Mutating a nanobody against a DUF86 domain-containing protein

The target is a DUF86 domain-containing protein from Candidatus Magasanikbacteria: MKKVRMVSVLLQDILVSCELIYDYINGLDYKDFLGSIKAQDCVNRRIEIIGEIVKSLPTMLRTEHPEIPWKSISGMRDILIHEYYHVDLALSWNVCQVEIPKLERLIKKIQKKIDSDNK

The starting nanobody, numbered sequentially along its chain, is: QVQLQESGGGLVQAGGSLRLSCAASGSTFIIYPVGWYRQAPGKEREFVAGITLARITYYADSVKGRFTISRDNAKNTVYLQMNSLKPEDTAVYYCAVEEKLRGGSYRFRVSNVDYWGQGTQVTVSS

A model of the two together, with the target as the first chain:
């Protein structure tokens, strides 16, 4: 019971970061994003937080959901920022547009399964 | 499917207070944005208050300063504290969930709601 509650808190924290990313890019197109260091920094921070949360998830949960690219998610900040000490802005934007919504759906699916299993 | 149940409605005199609760059995509904809406007889359903996962709150202008929305994730429950109630607050109050996360000003619209509660009547006498 305590472990199940802790997992759900971590899953919610991932979703909080997804929501915040959506807020940071709301109303921006790619050109606007390129011109906003604030949006870029806020997005990158949330991507880093998502990666840290994923590392805290139980290994069994990750093994049960091989459809989720856990290693890619936990290392995503390093790929985006470490290159030249610069952020790959095109890739960062694509993560916001494609990968974050995909992650949102997958995390919700996991929570729904946890709810079903606990009745 | 998320099954929402509102409680806490009733009859109160103007100037009084009520606290509404929204809960779901068997579902962790607090992983979604939650809103309160209301519908007075003969009127369209309107937004009252909403709270996001990040605990960002939104209020209709007509209730700002009088109503407070909050969430208790441990209890899987969302609350609407309604103070300084007026007769024009009389309505059926609905808890609502939006499954899709959205940013900015596109939140908490009737057209975006995926699951509605059954509603609880609030009646404010003059």
């Amino acid at each position: 019971m305590k472990k199940v509650r802790m997992v759900s808190v971590l899953l919610q924290d991932i979703l909080v970061s997804c929501e915040l990313i959506y807020d940071y890019i709301n109303g921006l197109d790619y050109k606007d994003f390129l011109g906003s260091i604030k949006a870029q920094d806020c997005v990158n921070r949330r991507i880093e937080i998502i990666g840290e949360i994923v590392k805290s998830l139980p290994t069994m949960l990750r093994t049960e959901h091989p459809e989720i690219p856990w290693k890619s998610i936990s290392g995503m900040r390093d790929i985006l920022i470490h290159e030249y000490y610069h952020v790959d802005l095109a890739l960062s934007w694509n993560v916001c547009q494609v990968e974050i919504p995909k992650l949102e759906r997958l995390i919700k699916k996991i929570q729904k399964k946890i709810d079903s299993d606990n009745k | 499917q998320v099954q929402l149940q509102e409680s806490g409605g009733g009859l109160v005199q103007a100037g009084g207070s009520l606290r509404l609760s929204c809960a779901a059995s068997g579902s962790t509904f607090i992983i979604y944005p939650v809103g309160w809406y209301r519908q007075a007889p003969g009127k369209e359903r309107e937004f009252v208050a909403g709270i996001t996962l990040a605990r960002i709150t939104y209020y209709a202008d007509s209730v700002k300063g009088r109503f407070t929305i909050s969430r208790d994730n441990a209890k899987n429950t969302v609350y609407l504290q309604m103070n300084s109630l007026k007769p024009e607050d009389t309505a059926v109050y609905y808890c609502a969930v939006e499954e899709k996360l959205r940013g900015g000003s596109y939140r908490f619209r009737v057209s975006n709601v995926d699951y509605w509660g059954q509603g609880t009547q609030v009646t404010v006498s003059s």

All structures and outcomes here are model predictions, and none has been checked by experiment.

L101E, in the nanobody's CDR3, is predicted to impair binding. The leucine lies against target L15, E19, Y22 and E104, with a backbone hydrogen bond to E104. Glutamate gives up those contacts and puts a negative charge near the acidic E104, which probably explains the loss. Leucine stays.

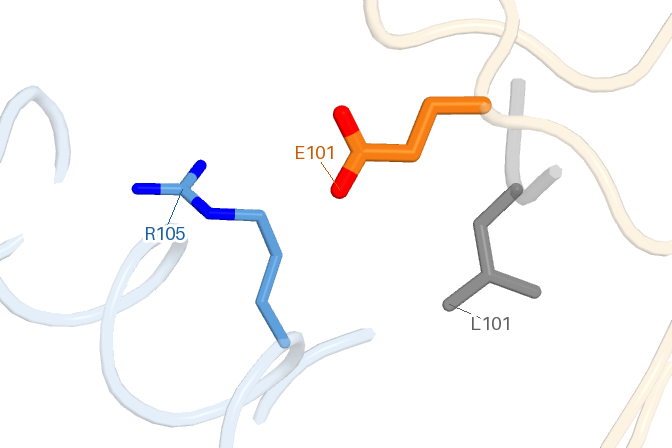
L101E near target R105, with the old binder overlaid on the new pose, the old side chain in gray, the new one in orange and the target's residues in blue. Throughout, dashed lines are the polar contacts of just the one model drawn; the description keeps to bonds found in a majority of the models.

T28V, in CDR1, is predicted to be harmless. Threonine hydrogen bonds to target Q111 and D115, whereas valine has no hydroxyl and makes no lasting contact. The neighboring binder residue S27 takes up contacts with both partners, which may compensate. With nothing gained, the parent sequence is unchanged.

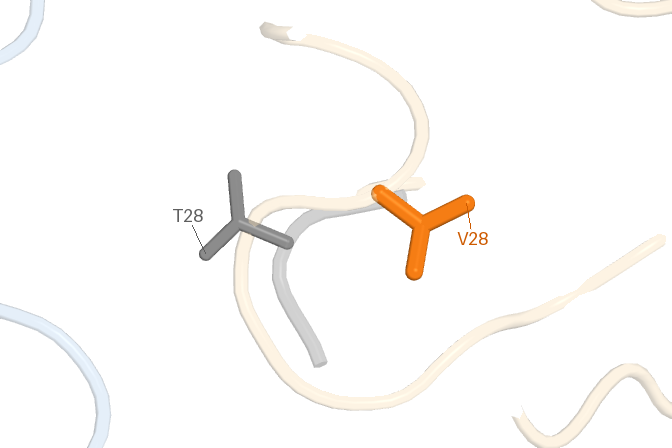
T28V, with the old binder overlaid on the new pose and no target residue near enough to show.

I56R, in CDR2, gives a better predicted binder. Isoleucine only grazes target E19, L20 and D23, while arginine rests against D23 and forms a salt bridge with it. A long, positive side chain seems well suited to this acidic stretch of helix. The variant becomes the parent sequence.

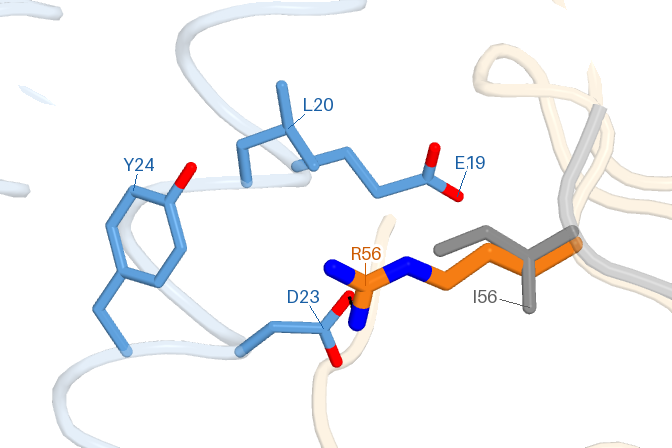
I56R beside target E19, L20, D23 and Y24.

T28I+I31R+E98L is a predicted gain. At binder position 31, isoleucine's packing against target L15, K108 and Q111 gives way to an arginine that keeps the Q111 contact and pairs with D115. I28 loses the threonine's hydrogen bonds, and CDR3 position 98 has no persistent target contact before or after. The new salt bridge is a plausible contributor, but this variant cannot separate the mutations. All three are carried forward.

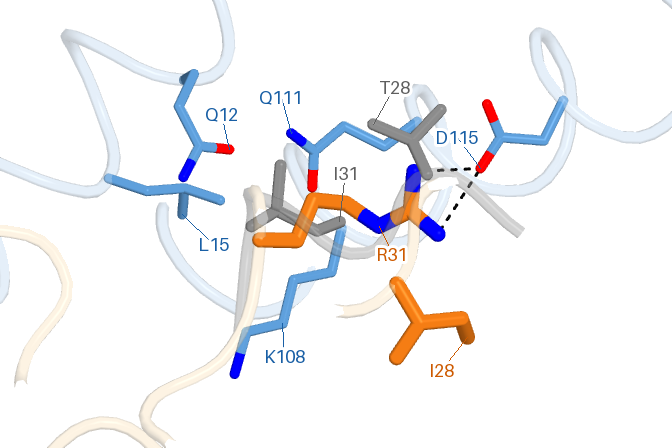
I31R and T28I with target Q12, L15, K108, Q111 and D115.

R31A+Y32L+Y58L is a much poorer predicted binder. Alanine cannot maintain the salt bridge to target D115, while the two tyrosines had only glancing contacts to lose. In CDR3, L101 and G104 also lose their backbone hydrogen bonds to target E104 and D23, despite some new contacts elsewhere. The damage extends beyond the mutated sites and cannot be pinned on any one of them. The variant is dropped.

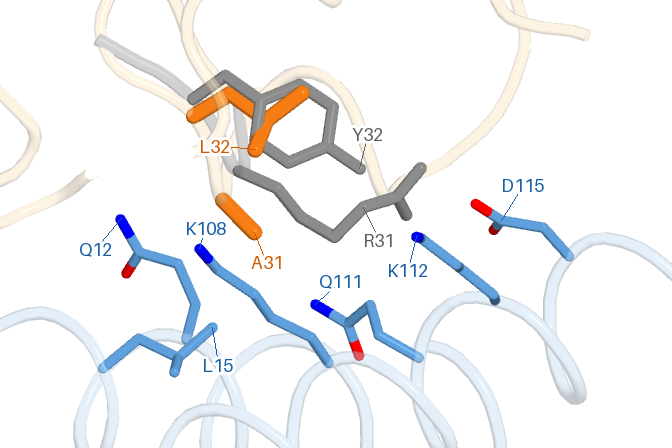
R31A and Y32L with target Q12, L15, K108, Q111, K112 and D115.

R55G leaves predicted binding about where it was. Neither residue engages the target from this CDR2 position, although binder L101 picks up a contact with target E19. Unlike its neighbor R56, this arginine has no acidic partner and appears dispensable. The parent sequence stays as it is.

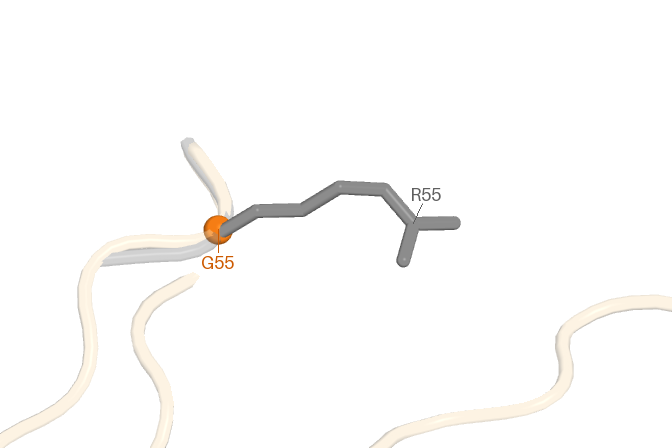
R55G, with no target residue near enough to show.

For L101Q, the predicted effect is strongly negative. Glutamine still lies against target Y22 and E104 and hydrogen bonds to E104, but the L15 contact disappears, as does the salt bridge from binder E99 to target K112. Since a neutral polar residue is disfavored here along with glutamate, the site probably needs leucine's hydrophobic packing. L101 is retained.

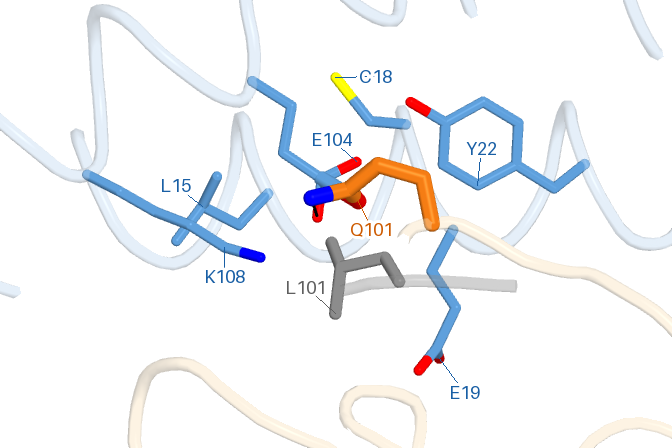
L101Q among target L15, C18, E19, Y22, E104 and K108.

R31L+K100Y+R107N is predicted to be very harmful. Leucine at 31 trades the salt bridge with target D115 for packing on L15 and K108, and position 100 remains marginal. In CDR3, asparagine cannot replace the salt bridges from R107 to target E19 and D23, and binder G104 loses its hydrogen bond to D23. Removing charge pairs on both target helices is a likely cause, though their shares are unknown. None of these mutations is kept.

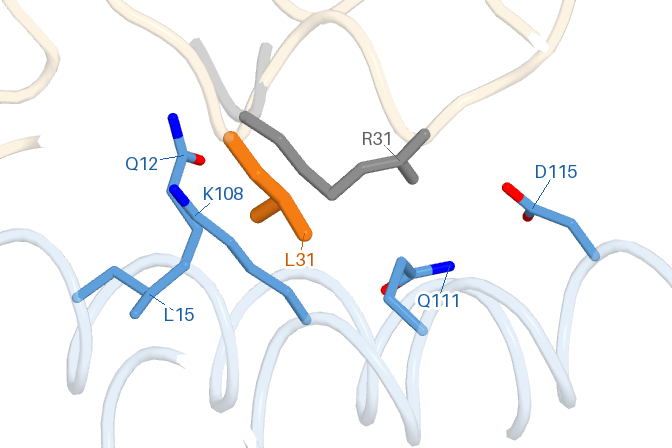
R31L with target Q12, L15, K108, Q111 and D115.

A54L+Y58M+R107I brings a large predicted loss. In the parent sequence, A54 in CDR2 sits against target L20 and makes a backbone hydrogen bond to E19, Y58 just brushes D23, and R107 pairs with both acids. The variant has no reliable modelled pose, so its contacts cannot be read. Crowding at 54 and the missing charge at 107 are both possible causes, and it is set aside.

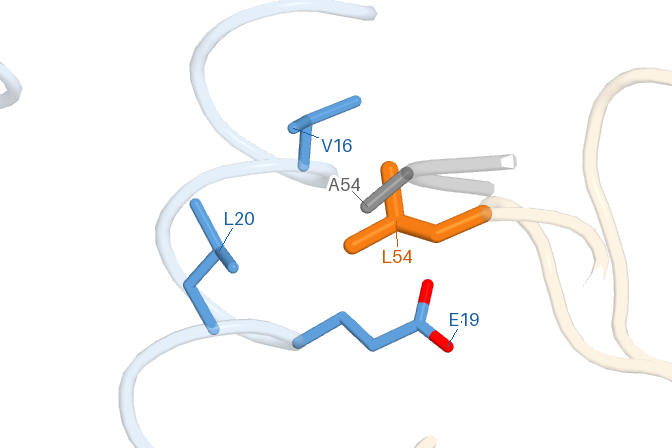
A54L beside target V16, E19 and L20.

A54D is predicted to impair binding severely. Again the binder cannot be placed with confidence. Aspartate would add both bulk and negative charge where alanine fits against target L20, right beside the acidic E19. That suggests a need for a small, uncharged residue, and alanine stays.

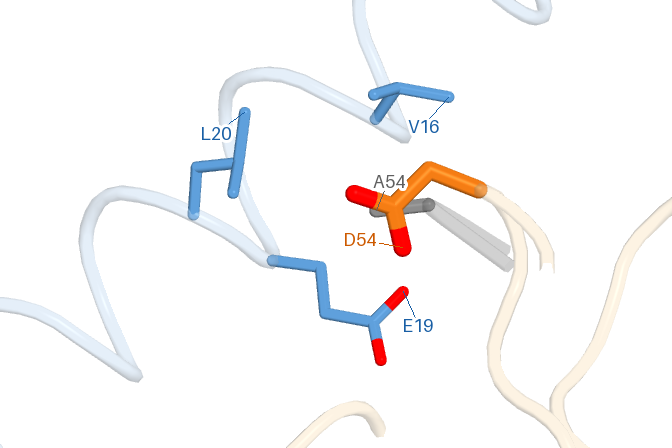
A54D beside target V16, E19 and L20.

V34M, in CDR1, is predicted to be helpful. Neither side chain has a stable contact with the target, but the loop's contacts shift. Binder G26 and I28 gain backbone hydrogen bonds to target K119 and D115, respectively, and I28 settles against N118. Meanwhile, the salt bridges from binder R31 to target D115 and from binder E99 to target K112 are lost. The benefit is presumably indirect, perhaps through how methionine supports the loop. This is the new parent sequence.

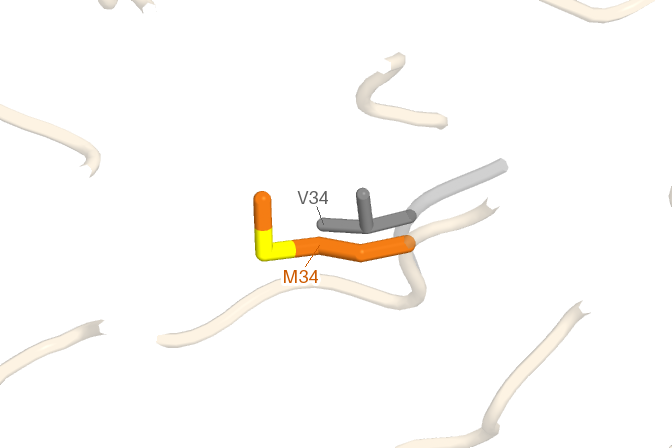
V34M, with no target residue near enough to show.

F29Y+L101K+R102H makes a far poorer predicted binder. In the parent sequence, F29 in CDR1 nestles among target V4, S8, I114 and N118, with its backbone bonded to D115, while R102 has only fleeting contacts. The variant adds a hydroxyl at the F29 site and a charge in place of L101, and yields no trustworthy pose. Lysine at 101 fits the earlier pattern, but it is not tested alone. The mutations are discarded.

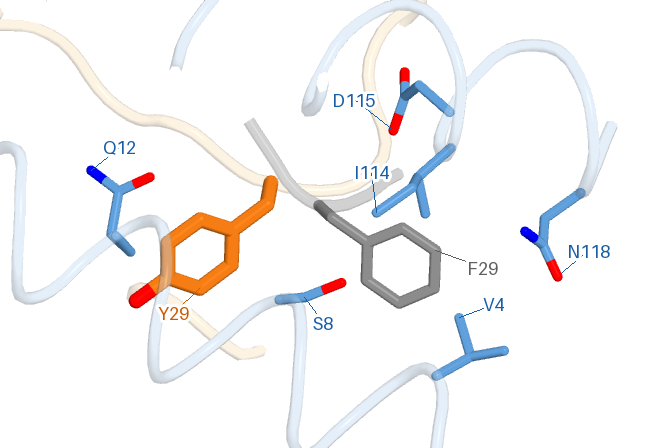
F29Y, with the variant overlaid on the earlier design's pose, among target V4, S8, Q12, I114, D115 and N118.

With S27D, the predicted effect is negative. Serine lightly touches target D115, and aspartate instead grazes K119 without forming a salt bridge. Binder G26 and I28 lose the contacts that came with V34M. A negative charge near D115 may unsettle this part of CDR1, so serine is kept.

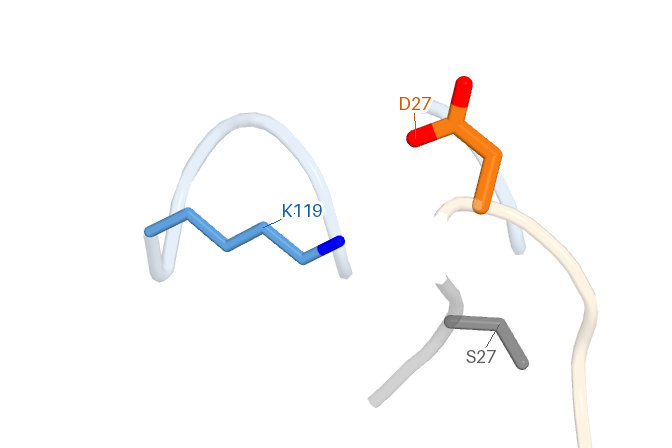
S27D near target K119, with the old binder overlaid on the new pose.

R31I, a return to the starting residue, is a predicted loss. In the current parent sequence, R31 lies against target Q12 and hydrogen bonds to it through the backbone. Isoleucine packs on target L15, K108, Q111 and K112 instead, while binder I28 loses its contact with N118 and binder T52 its hydrogen bond to E19. Arginine is thus favored even without its salt bridge, possibly because it suits this loop arrangement, and it remains.

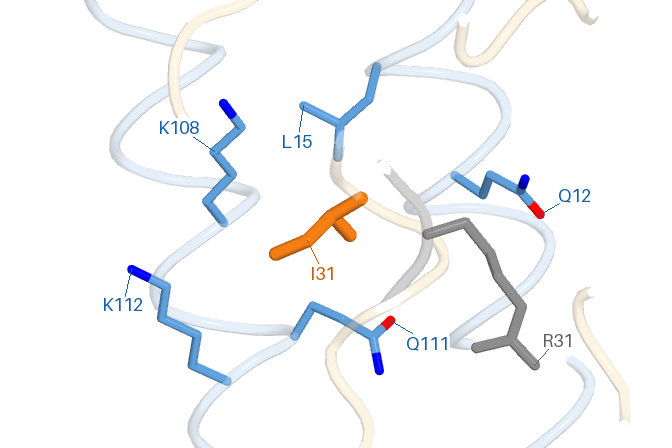
R31I with target Q12, L15, K108, Q111 and K112.

G104I, in CDR3, is predicted to be very harmful. Isoleucine touches target D23 and N26 but loses glycine's backbone hydrogen bond to D23. Across the interface, G26 and I28 lose their hold on the target, even though R31 regains its salt bridge to D115. A branched side chain may prevent the close backbone approach that glycine allows and so shift the whole binder. Glycine stays.

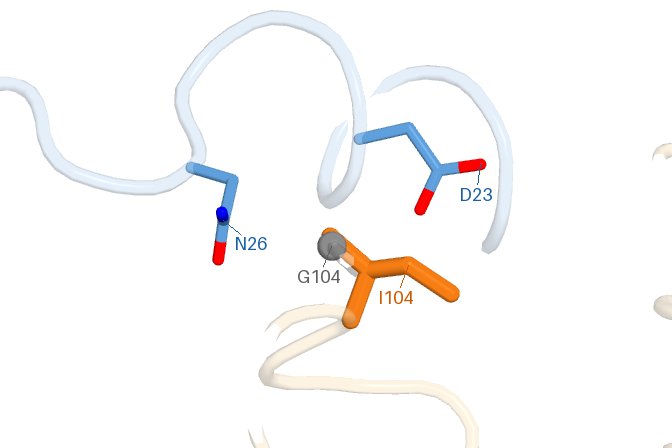
G104I beside target D23 and N26.

F29E+L53E+L101Q gives a large predicted loss. It makes three hydrophobic contact residues polar, including L53 in CDR2, which lies against target L15 and E19 and makes a backbone hydrogen bond to E19. No dependable pose emerges. L101Q was already very unfavorable alone in an earlier parent sequence, so this says little about the other two mutations individually. The variant is not adopted.

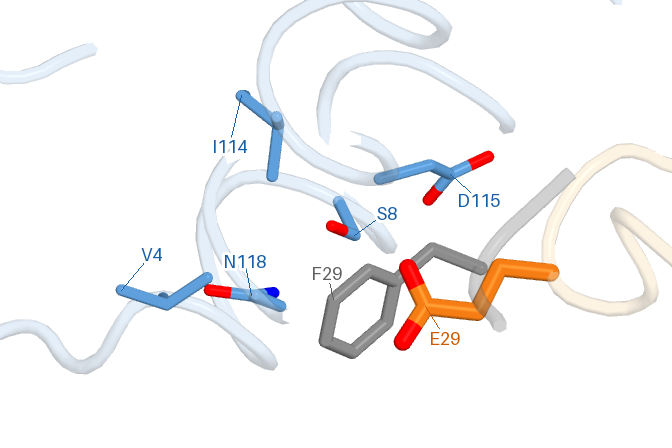
F29E among target V4, S8, I114, D115 and N118.

S27A+I30F+R31V is predicted to impair binding. Position 27 still only skims target D115. I30 rests on target Q111, K112 and D115, whereas phenylalanine keeps only Q111 of these and takes over the Q12 contacts from R31, as V31 moves to L15 and Q111. Binder I28 and R56 lose packing on target N118 and D23, although binder E99 recovers its salt bridge with K112. The result is consistent with R31I, but any of the mutations could contribute, and none is kept.

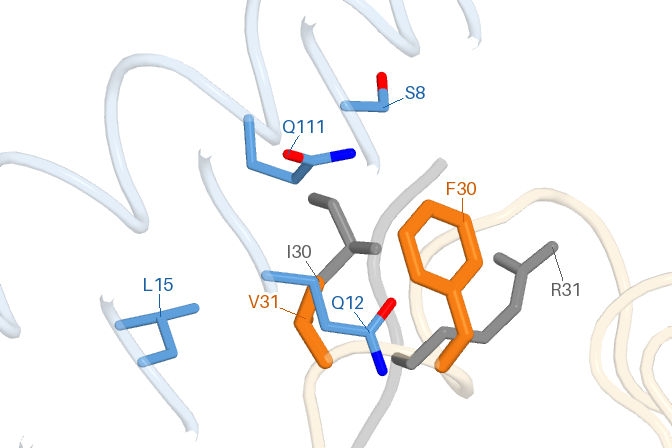
I30F and R31V with target S8, Q12, L15 and Q111, and the old binder overlaid on the new pose.

The best design overall carries T28I+I31R+V34M+I56R+E98L. It is a much better predicted binder than the starting nanobody, and its interface is modelled with confidence.

Its sequence is: QVQLQESGGGLVQAGGSLRLSCAASGSIFIRYPMGWYRQAPGKEREFVAGITLARRTYYADSVKGRFTISRDNAKNTVYLQMNSLKPEDTAVYYCAVLEKLRGGSYRFRVSNVDYWGQGTQVTVSS

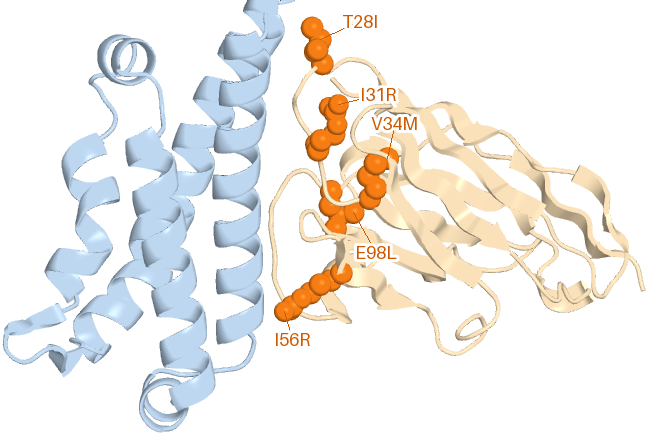
The final complex, with the target in pale blue, the binder in pale orange and the side chains that differ from the start as orange spheres.

The predictions favor a binder that meets the target's acidic E19 and D23 with positive charge, here R56 and R107, although only R56 is tested alone. Beside them, they favor leucine at binder position 101 against target L15 and Y22, a small uncharged residue at 54 against L20, and glycine at 104 for its backbone bond to D23. Binder T52 and L53 also hold target E19, and binder E99 makes a backbone bond to K108.

In CDR1, the modelled interface rests on hydrophobic I28, F29 and I30, with backbone hydrogen bonds from the loop to target D115 and K119. The predictions prefer arginine at binder position 31, next to target Q12, and methionine at 34, apparently as indirect support. They argue against acidic residues at binder positions 27, 54 and 101, polar replacements for L101, and bulk at 104.